# Fitting an antibody Fv to a transcriptional regulator

An arginine in a loop near the C-terminus of the target, a transcriptional regulator, draws hydrogen bonds from both chains of the starting antibody Fv. Just before it runs a helix that mixes lysines with methionines and a phenylalanine.

Target: MGLFSRLFGSSKDSEAKKEIEPIEHKGFLIYAESLQEGGQYRVAGRITKEVEGELKSHRFIRSDVLTSEADANELMVKKAQMFIDQMRGEIFS

Starting Fv: VH: EVQLVQSGAEVKKPGSSVKVSCKASGYTFNDHVISWVRQAPGQGLEWMGVIIPIIGKTNYAQKFQGRVTITADESTSTAYMELSSLRSEDTAVYYCARSEYDDSLTLDYWGQGTLVTVSS VL: NFMLTQPHSVSESPGKTVTISCTRSSGSIGVFFVQWYQQRPGSAPTTVIYENNKRPSGVPDRFSGSIDSSSNSASLTISGLKTEDEADYYCQSFDSSSAEVVFGGGTKLTVL

Structure prediction before any mutation:
Amino acid sequence: MGLFSRLFGSSKDSEAKKEIEPIEHKGFLIYAESLQEGGQYRVAGRITKEVEGELKSHRFIRSDVLTSEADANELMVKKAQMFIDQMRGEIFS
Amino acid sequence: EVQLVQSGAEVKKPGSSVKVSCKASGYTFNDHVISWVRQAPGQGLEWMGVIIPIIGKTNYAQKFQGRVTITADESTSTAYMELSSLRSEDTAVYYCARSEYDDSLTLDYWGQGTLVTVSS
Amino acid sequence: NFMLTQPHSVSESPGKTVTISCTRSSGSIGVFFVQWYQQRPGSAPTTVIYENNKRPSGVPDRFSGSIDSSSNSASLTISGLKTEDEADYYCQSFDSSSAEVVFGGGTKLTVL
Repeated sequence: MGLFSRLFGSSKDSEAKKEIEPIEHKGFLIYAESLQEGGQYRVAGRITKEVEGELKSHRFIRSDVLTSEADANELMVKKAQMFIDQMRGEIFS
Repeated sequence: EVQLVQSGAEVKKPGSSVKVSCKASGYTFNDHVISWVRQAPGQGLEWMGVIIPIIGKTNYAQKFQGRVTITADESTSTAYMELSSLRSEDTAVYYCARSEYDDSLTLDYWGQGTLVTVSS
Repeated sequence: NFMLTQPHSVSESPGKTVTISCTRSSGSIGVFFVQWYQQRPGSAPTTVIYENNKRPSGVPDRFSGSIDSSSNSASLTISGLKTEDEADYYCQSFDSSSAEVVFGGGTKLTVL
């Protein structure tokens, strides 16, 4: 029957998850998660910290676009570290 | 086009306060941060502090901690800087400037400046 | 805490090249990005270099920035000098220990 094959059967997604561990900076965790935009990558990711049992998160998106994902992620981490420093850690609402 | 338009010049007495406004247009106000920078006559640039309008967080230069208050009104796309306990050495042009949310703190657009004169 | 030291003034003839230095007193110049601002008399500053060596749209390519880790300094180089380049120039970086933006003392460029 055609309906059974339409259910995708065995297409198992070993999706490319973030196996890279976050970078720690002054008690914050930085996840470099640059966004693919065609043949380029936008500098982006998340900055998190557990505060009194609650996970706080700041979405970090920049205007920088690079052709290398590795370069975009490296730049994301550097920019996130400096942002945490310039705000003295006051980055959550 | 991006514009930052500041309130007009002010003359103040020592011990008083001043509040300078900075109205932003031509971009989404909450997508950027606003810094305040001053320049005494014949002197260089001096950073006073920054606000992230979307979350209302600020960071002040230590020199101004306790005297400066930076605020933002998202509904009017306006940032404010208030400096209290004014002294003659606070005579300066006060600038607001925009930057991206980034670590360079590149001040890419500047207001026209507001002259604050503190005289006895 | 650190200072950014610039020469007080520099001068050069039209068509020539000038370099303005910005020396960091402590800690490495290369840890944080350096920006450069141009300020003409009576005007607000404008950005001519950001992130060490990048030019904003509209800034001519005769403006360039560089970092020299051996002298712990940044440099702004202006080639093909024009009279319109006569201005004050400020470098800027970030002090992570105090969480403050730091400007250099400024350099007056005279084009003779």

All structures and binding outcomes here are computational estimates, and none has been measured. Numbering is sequential along each chain. H: and L: mark the antibody's heavy and light chains, and unprefixed residues are the target's. At each step a script makes replacements in the parent, the best design so far.

## Step 1: H:I52L, H:E100H, L:A99Y

H:Ile52 in CDR-H2 rests on Phe83 and Met87, H:Glu100 in CDR-H3 grazes Ser63, and L:Ala99 in CDR-L3 lies against Gln86 and Arg88. Predicted binding is weaker, so the parent stays. No reliable pose emerges, but tyrosine may be too bulky for the alanine's place, and leucine's different branching may fit the helix less well.

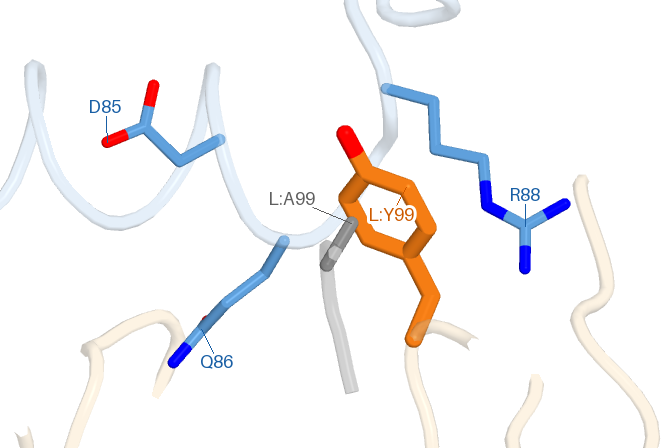
L:A99Y beside Asp85, Gln86 and Arg88, with the old side chain gray, the new one orange and target residues blue. Dashes in these pictures mark polar contacts in a single prediction; a bond that most other predictions lack is treated as absent in the text.

## Step 2: L:F32I, L:F94Y

L:Phe32 in CDR-L1 touches Met82, while L:Phe94 in CDR-L3 covers Asp85 and Gln86. The pair weakens predicted binding and is dropped. The new contacts are uncertain, though tyrosine's hydroxyl could be awkward to accommodate against the helix.

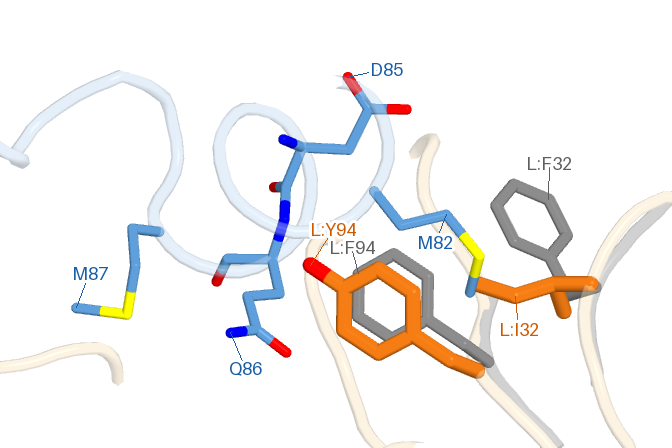
L:F94Y and L:F32I, overlaid on the parent's pose, near Met82, Asp85 and Gln86.

## Step 3: H:V50G, H:Y101N, L:F94G

H:Val50 brushes Met87, H:Tyr101 leans on Arg62 and makes a backbone hydrogen bond with it, and L:Phe94 meets Asp85 and Gln86. Binding is predicted to be much weaker. The variant cannot be placed with confidence; losing two rings probably costs packing, and glycines may loosen the loops.

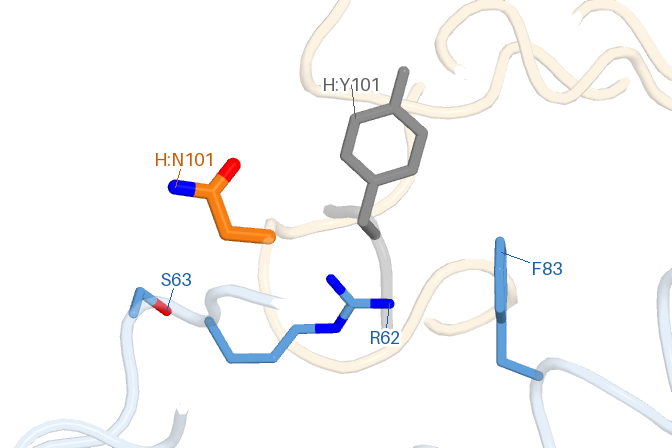
H:Y101N, overlaid on the parent's pose, with Arg62, Ser63 and Phe83.

## Step 4: H:E100R, H:D103G, L:E100D

H:Asp103 sits against Met82, whereas H:Glu100 and L:Glu100 only skim Ser63 and Arg88, respectively. Predicted binding becomes far weaker, with no dependable pose. Making CDR-H3 more positive near Arg62 and Lys79 is a plausible cause.

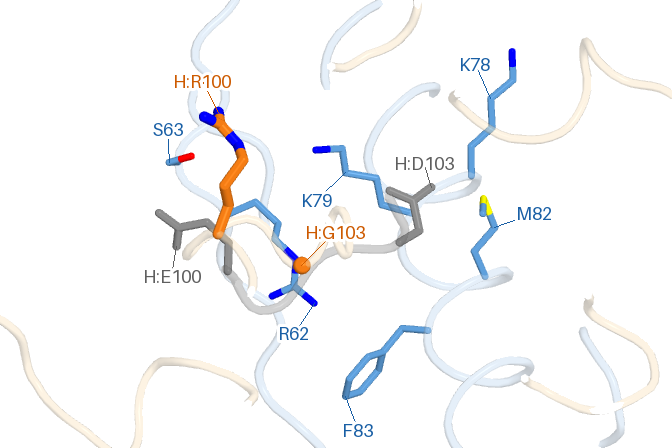
H:D103G and H:E100R, overlaid on the parent's pose, near Arg62, Ser63, Lys79 and Met82.

## Step 5: H:I52L, H:D103N

These replacements preserve size at H:Ile52, on Phe83 and Met87, and at H:Asp103, on Met82. The result is weaker predicted binding and an unresolved interface. H:I52L recurs from step 1, which casts suspicion on it, but the lost negative charge could also matter.

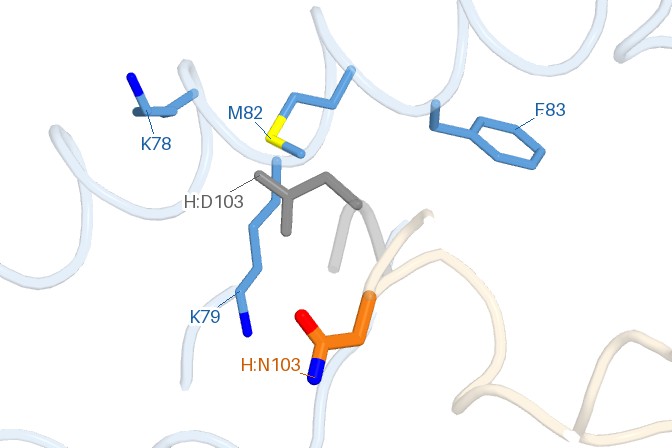
H:D103N with Lys78, Lys79, Met82 and Phe83.

## Step 6: H:E100D, H:Y101W, L:F32W

Tryptophans replace H:Tyr101, against Arg62, and L:Phe32, against Met82, while the acid grazing Ser63 is shortened. Modelled binding is much weaker. The larger rings may crowd the interface, although there is no trustworthy structure to confirm this.

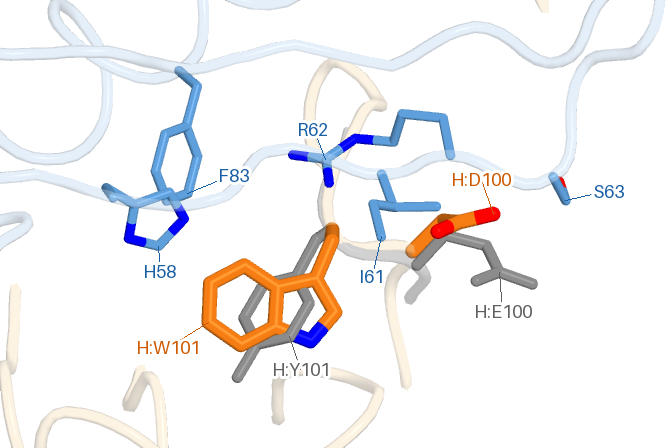
H:Y101W and H:E100D, overlaid on the parent's pose, near His58, Arg62, Ser63 and Phe83.

## Step 7: H:I52S, H:D102N, L:F32E

H:Ile52 contacts Phe83 and Met87, L:Phe32 contacts Met82, and H:Asp102 lies against Arg62 while forming a salt bridge with Lys79. The prediction is far weaker binding, without a settled pose. Serine would cover the hydrophobic patch poorly, but its effect cannot be separated from the other two.

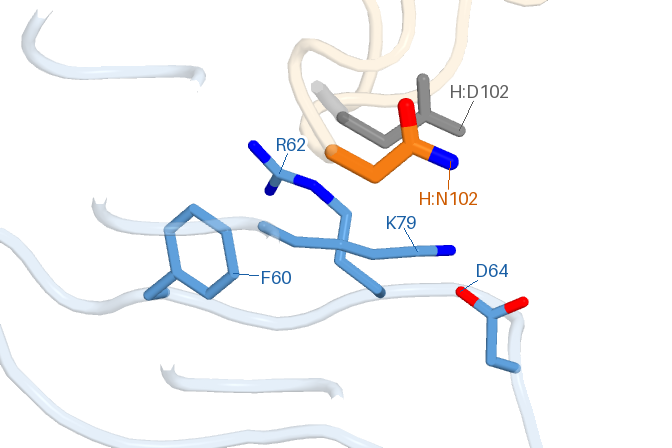
H:D102N among Phe60, Arg62, Asp64 and Lys79.

## Step 8: L:F33M, L:S98R

L:Phe33 rests on Leu75, and L:Ser98 makes a backbone hydrogen bond with Arg88. Predicted binding comes out weaker, and the geometry is uncertain. A backbone bond need not depend on serine, so repulsion between the new arginine and Arg88 is a reasonable guess.

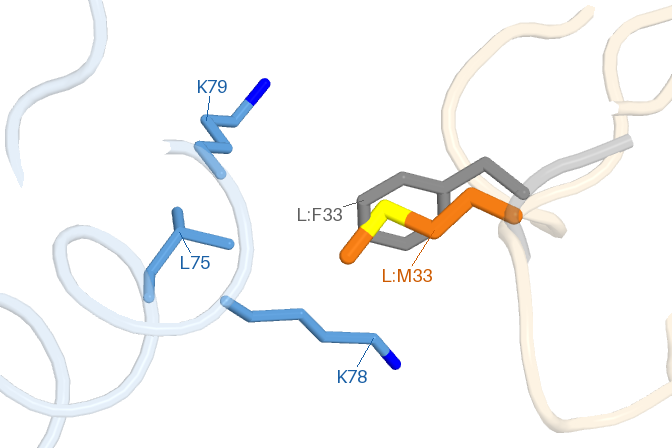
L:F33M beside Leu75, Lys78 and Lys79.

## Step 9: H:N59R, L:E51R, L:S98R

H:Asn59 hydrogen-bonds to Arg88 and the Gln86 backbone, and L:Ser98 also holds Arg88. L:Glu51 in CDR-L2 pairs with Lys79, close to the like-charged Asp64. With three arginines, computed binding is much weaker. No convincing pose results, plausibly because so much positive charge now faces Lys79 and Arg88.

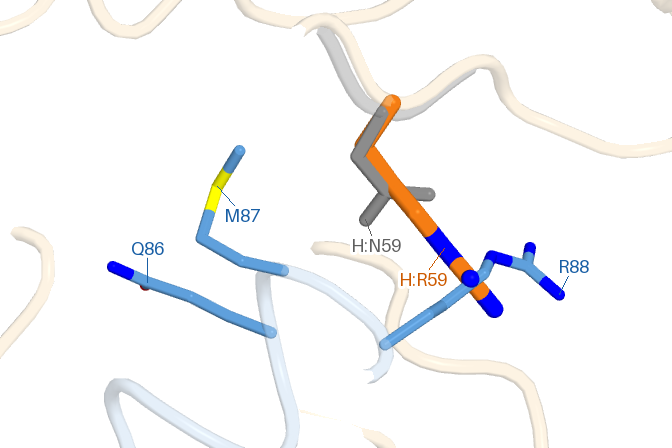
H:N59R, overlaid on the parent's pose, with Gln86, Met87 and Arg88.

## Step 10: H:E100S, H:Y101F

H:Glu100, at the edge of Ser63, loses its charge, and H:Tyr101, on Arg62, loses its hydroxyl. Binding is weaker in the prediction. Either polar group might help position CDR-H3, but there are no reliable contacts to decide between them.

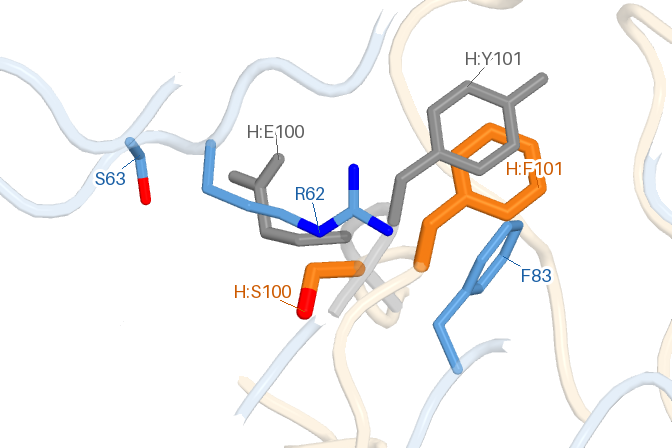
H:Y101F and H:E100S with Arg62, Ser63 and Phe83.

## Step 11: H:N59D, H:D103L, L:S98V

H:Asn59 bonds to Gln86 and Arg88, H:Asp103 touches Met82, and L:Ser98 bonds to Arg88. Far weaker predicted binding leaves the starting Fv as parent. The pose is doubtful, but aspartate lacks the amide hydrogen that asparagine probably donates to the Gln86 backbone.

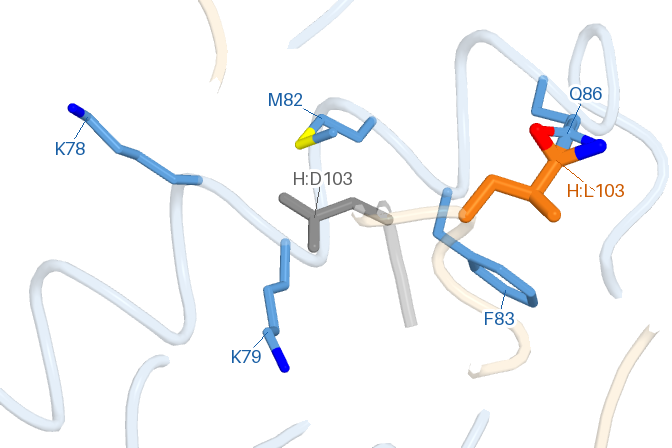
H:D103L near Lys79, Met82, Phe83 and Gln86.

## Step 12: H:D102Q, H:S104P

H:Asp102 touches Arg62 and pairs with Lys79, while H:Ser104 has no consistent partner. Predicted binding is stronger, and this variant becomes the parent.

H:Gln102 now hydrogen-bonds to His58 and lies against Phe60 and Phe83, spanning strand and helix. H:Pro104 settles on Phe83 and Gln86. The neighboring H:Asp103 takes up salt bridges with Arg62 and Lys79, though L:Ala99 leaves Gln86. Glutamine's longer, neutral side chain probably suits the aromatic patch, and proline may stiffen the loop, but neither is tested alone.

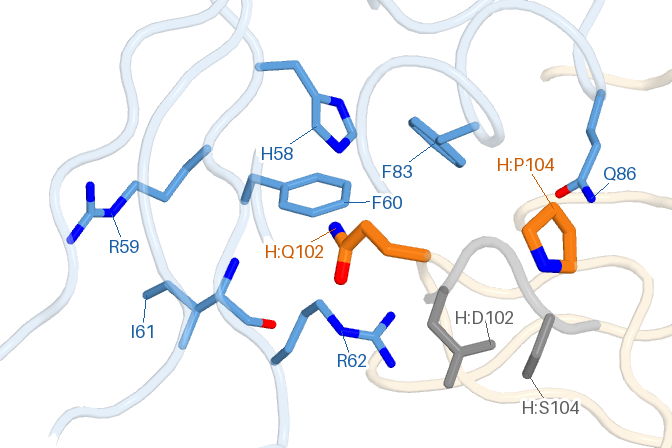
H:D102Q and H:S104P with His58, Phe60, Arg62, Phe83 and Gln86.

## Step 13: H:D103S, L:G30D, L:F33D

In this parent H:Asp103 bridges Arg62 and Lys79, L:Phe33 rests on Lys78 and Met82, and L:Gly30 makes no lasting contact. Predicted binding is essentially unchanged, so the parent stays.

H:Ser103 hydrogen-bonds to Arg62, L:Asp33 pairs with Lys79 while touching Met82, and L:Asp30 grazes Lys78. Salt bridges also form from L:Glu51 to Arg62 and from L:Lys54 to Asp64, but H:Pro104 loses Gln86. The gains and losses appear to cancel.

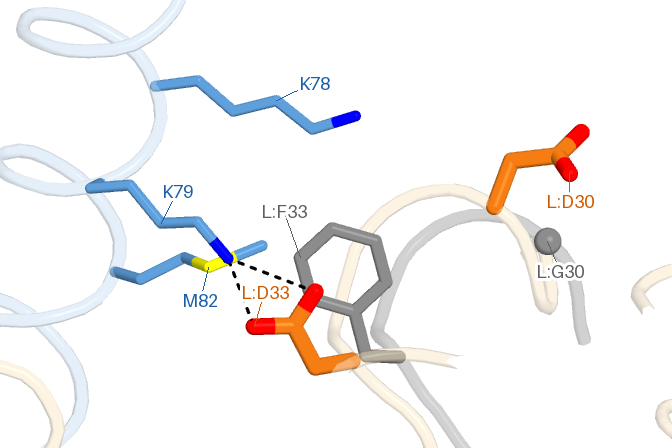
L:F33D and L:G30D beside Lys78, Lys79 and Met82.

## Step 14: H:D103S, L:V31D, L:F33D

H:Asp103, paired with Arg62 and Lys79, and L:Phe33, on Lys78 and Met82, are replaced again, now alongside L:Val31, which has no stable contact. This combination gives stronger predicted binding, and all three replacements carry forward.

The hydrogen bond and salt bridges of step 13 return. This time H:Pro104 keeps Gln86 and H:Tyr101 gains Phe83. The two variants differ only in whether aspartate replaces L:Gly30 or L:Val31. Since L:Asp31 merely brushes Met82, the advantage may be indirect, through loop shape or charge placement.

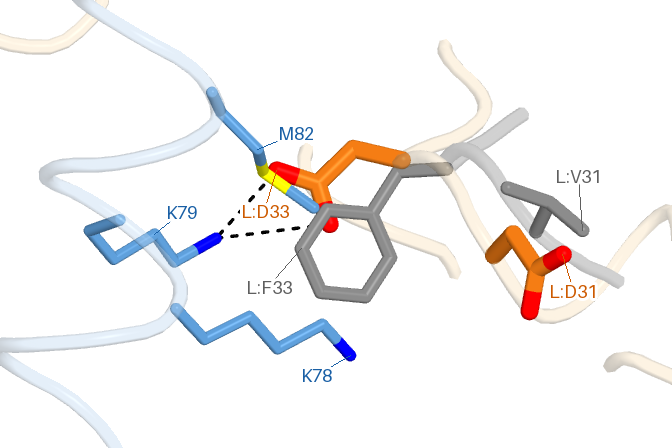
L:F33D and L:V31D beside Lys78, Lys79 and Met82.

## Step 15: L:G30D, L:F32L, L:N52D

L:Gly30 and L:Phe32 now only skim Lys78 and Met82, respectively, and L:Asn52 in CDR-L2 has no regular partner. Binding is predicted to be stronger, making this the new parent.

The contacts do not explain why. L:Asp30 just reaches Lys78, L:Leu32 and L:Asp52 touch nothing consistently, and H:Tyr60 loses its backbone hydrogen bond with Arg88. Longer-range attraction to the helix lysines is one possibility.

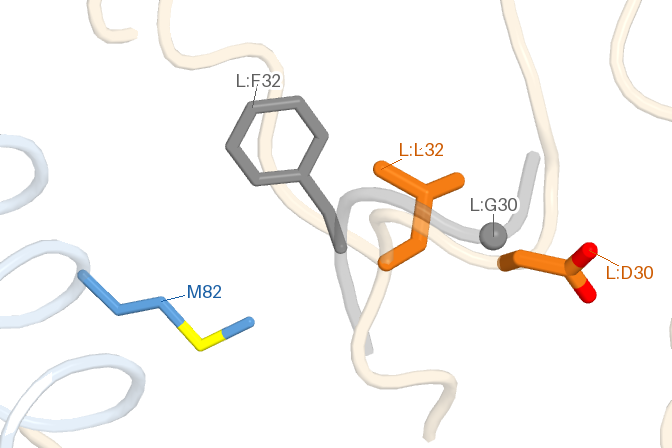
L:F32L and L:G30D with Met82.

## Step 16: H:K57Y, L:F94N

H:Lys57 in CDR-H2 forms a salt bridge with Glu90, and L:Phe94 still covers Asp85 and Gln86. Predicted binding is much weaker, and the parent is kept. No secure pose is found, but tyrosine cannot supply the charge and asparagine offers less packing surface, so both may contribute.

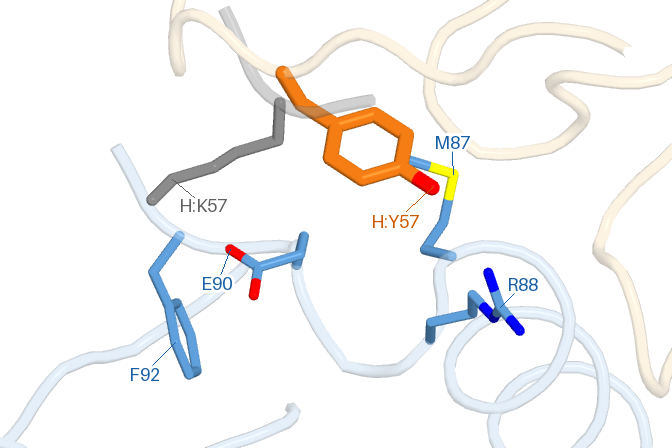
H:K57Y near Met87, Arg88, Glu90 and Phe92.

## The resulting design

The best design comes from step 15, with far stronger predicted binding than the start and a confidently modelled interface. It carries H:D102Q, H:D103S, H:S104P, L:G30D, L:V31D, L:F32L, L:F33D and L:N52D.

Final Fv: VH: EVQLVQSGAEVKKPGSSVKVSCKASGYTFNDHVISWVRQAPGQGLEWMGVIIPIIGKTNYAQKFQGRVTITADESTSTAYMELSSLRSEDTAVYYCARSEYQSPLTLDYWGQGTLVTVSS VL: NFMLTQPHSVSESPGKTVTISCTRSSGSIDDLDVQWYQQRPGSAPTTVIYEDNKRPSGVPDRFSGSIDSSSNSASLTISGLKTEDEADYYCQSFDSSSAEVVFGGGTKLTVL

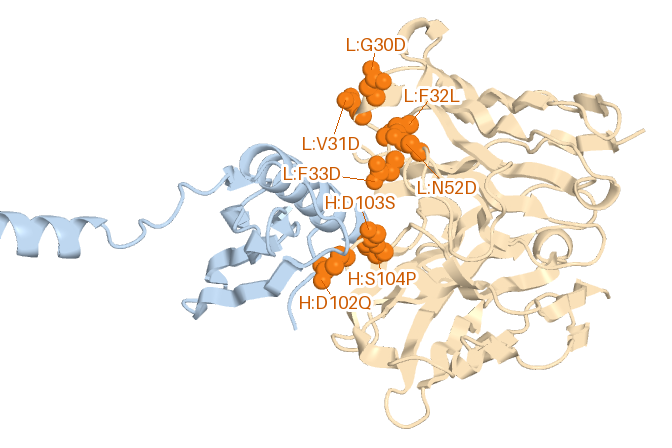
The final complex, with the target pale blue, the Fv pale orange and side chains that differ from the start as orange spheres.

## What this target wants

Because replacements always come in groups, preferences at single positions are inferences. The predictions favor close packing on Phe83 and Met87, supplied by H:Ile52 and H:Pro104 with help from H:Val50 and H:Tyr101. Beside them, the neutral amide of H:Gln102 reaches His58, and the small hydroxyl of H:Ser103 meets Arg62. H:Ile55 covers the C-terminal residues, L:Phe94 lays a ring over Asp85 and Gln86, and H:Asn59 and the compact L:Ser98 and L:Ala99 hold Arg88.

The predictions also favor complementary charge: the acids L:Asp33 and L:Glu51 toward the Lys79 and Arg62 patch, possibly helped by more acids nearby, and the lysines H:Lys57 and L:Lys54 toward Glu90 and Asp64. They disfavor combinations that put arginine near the target's basic residues or replace H:Ile52, H:Asn59, H:Tyr101 or L:Phe94, even with close chemical relatives.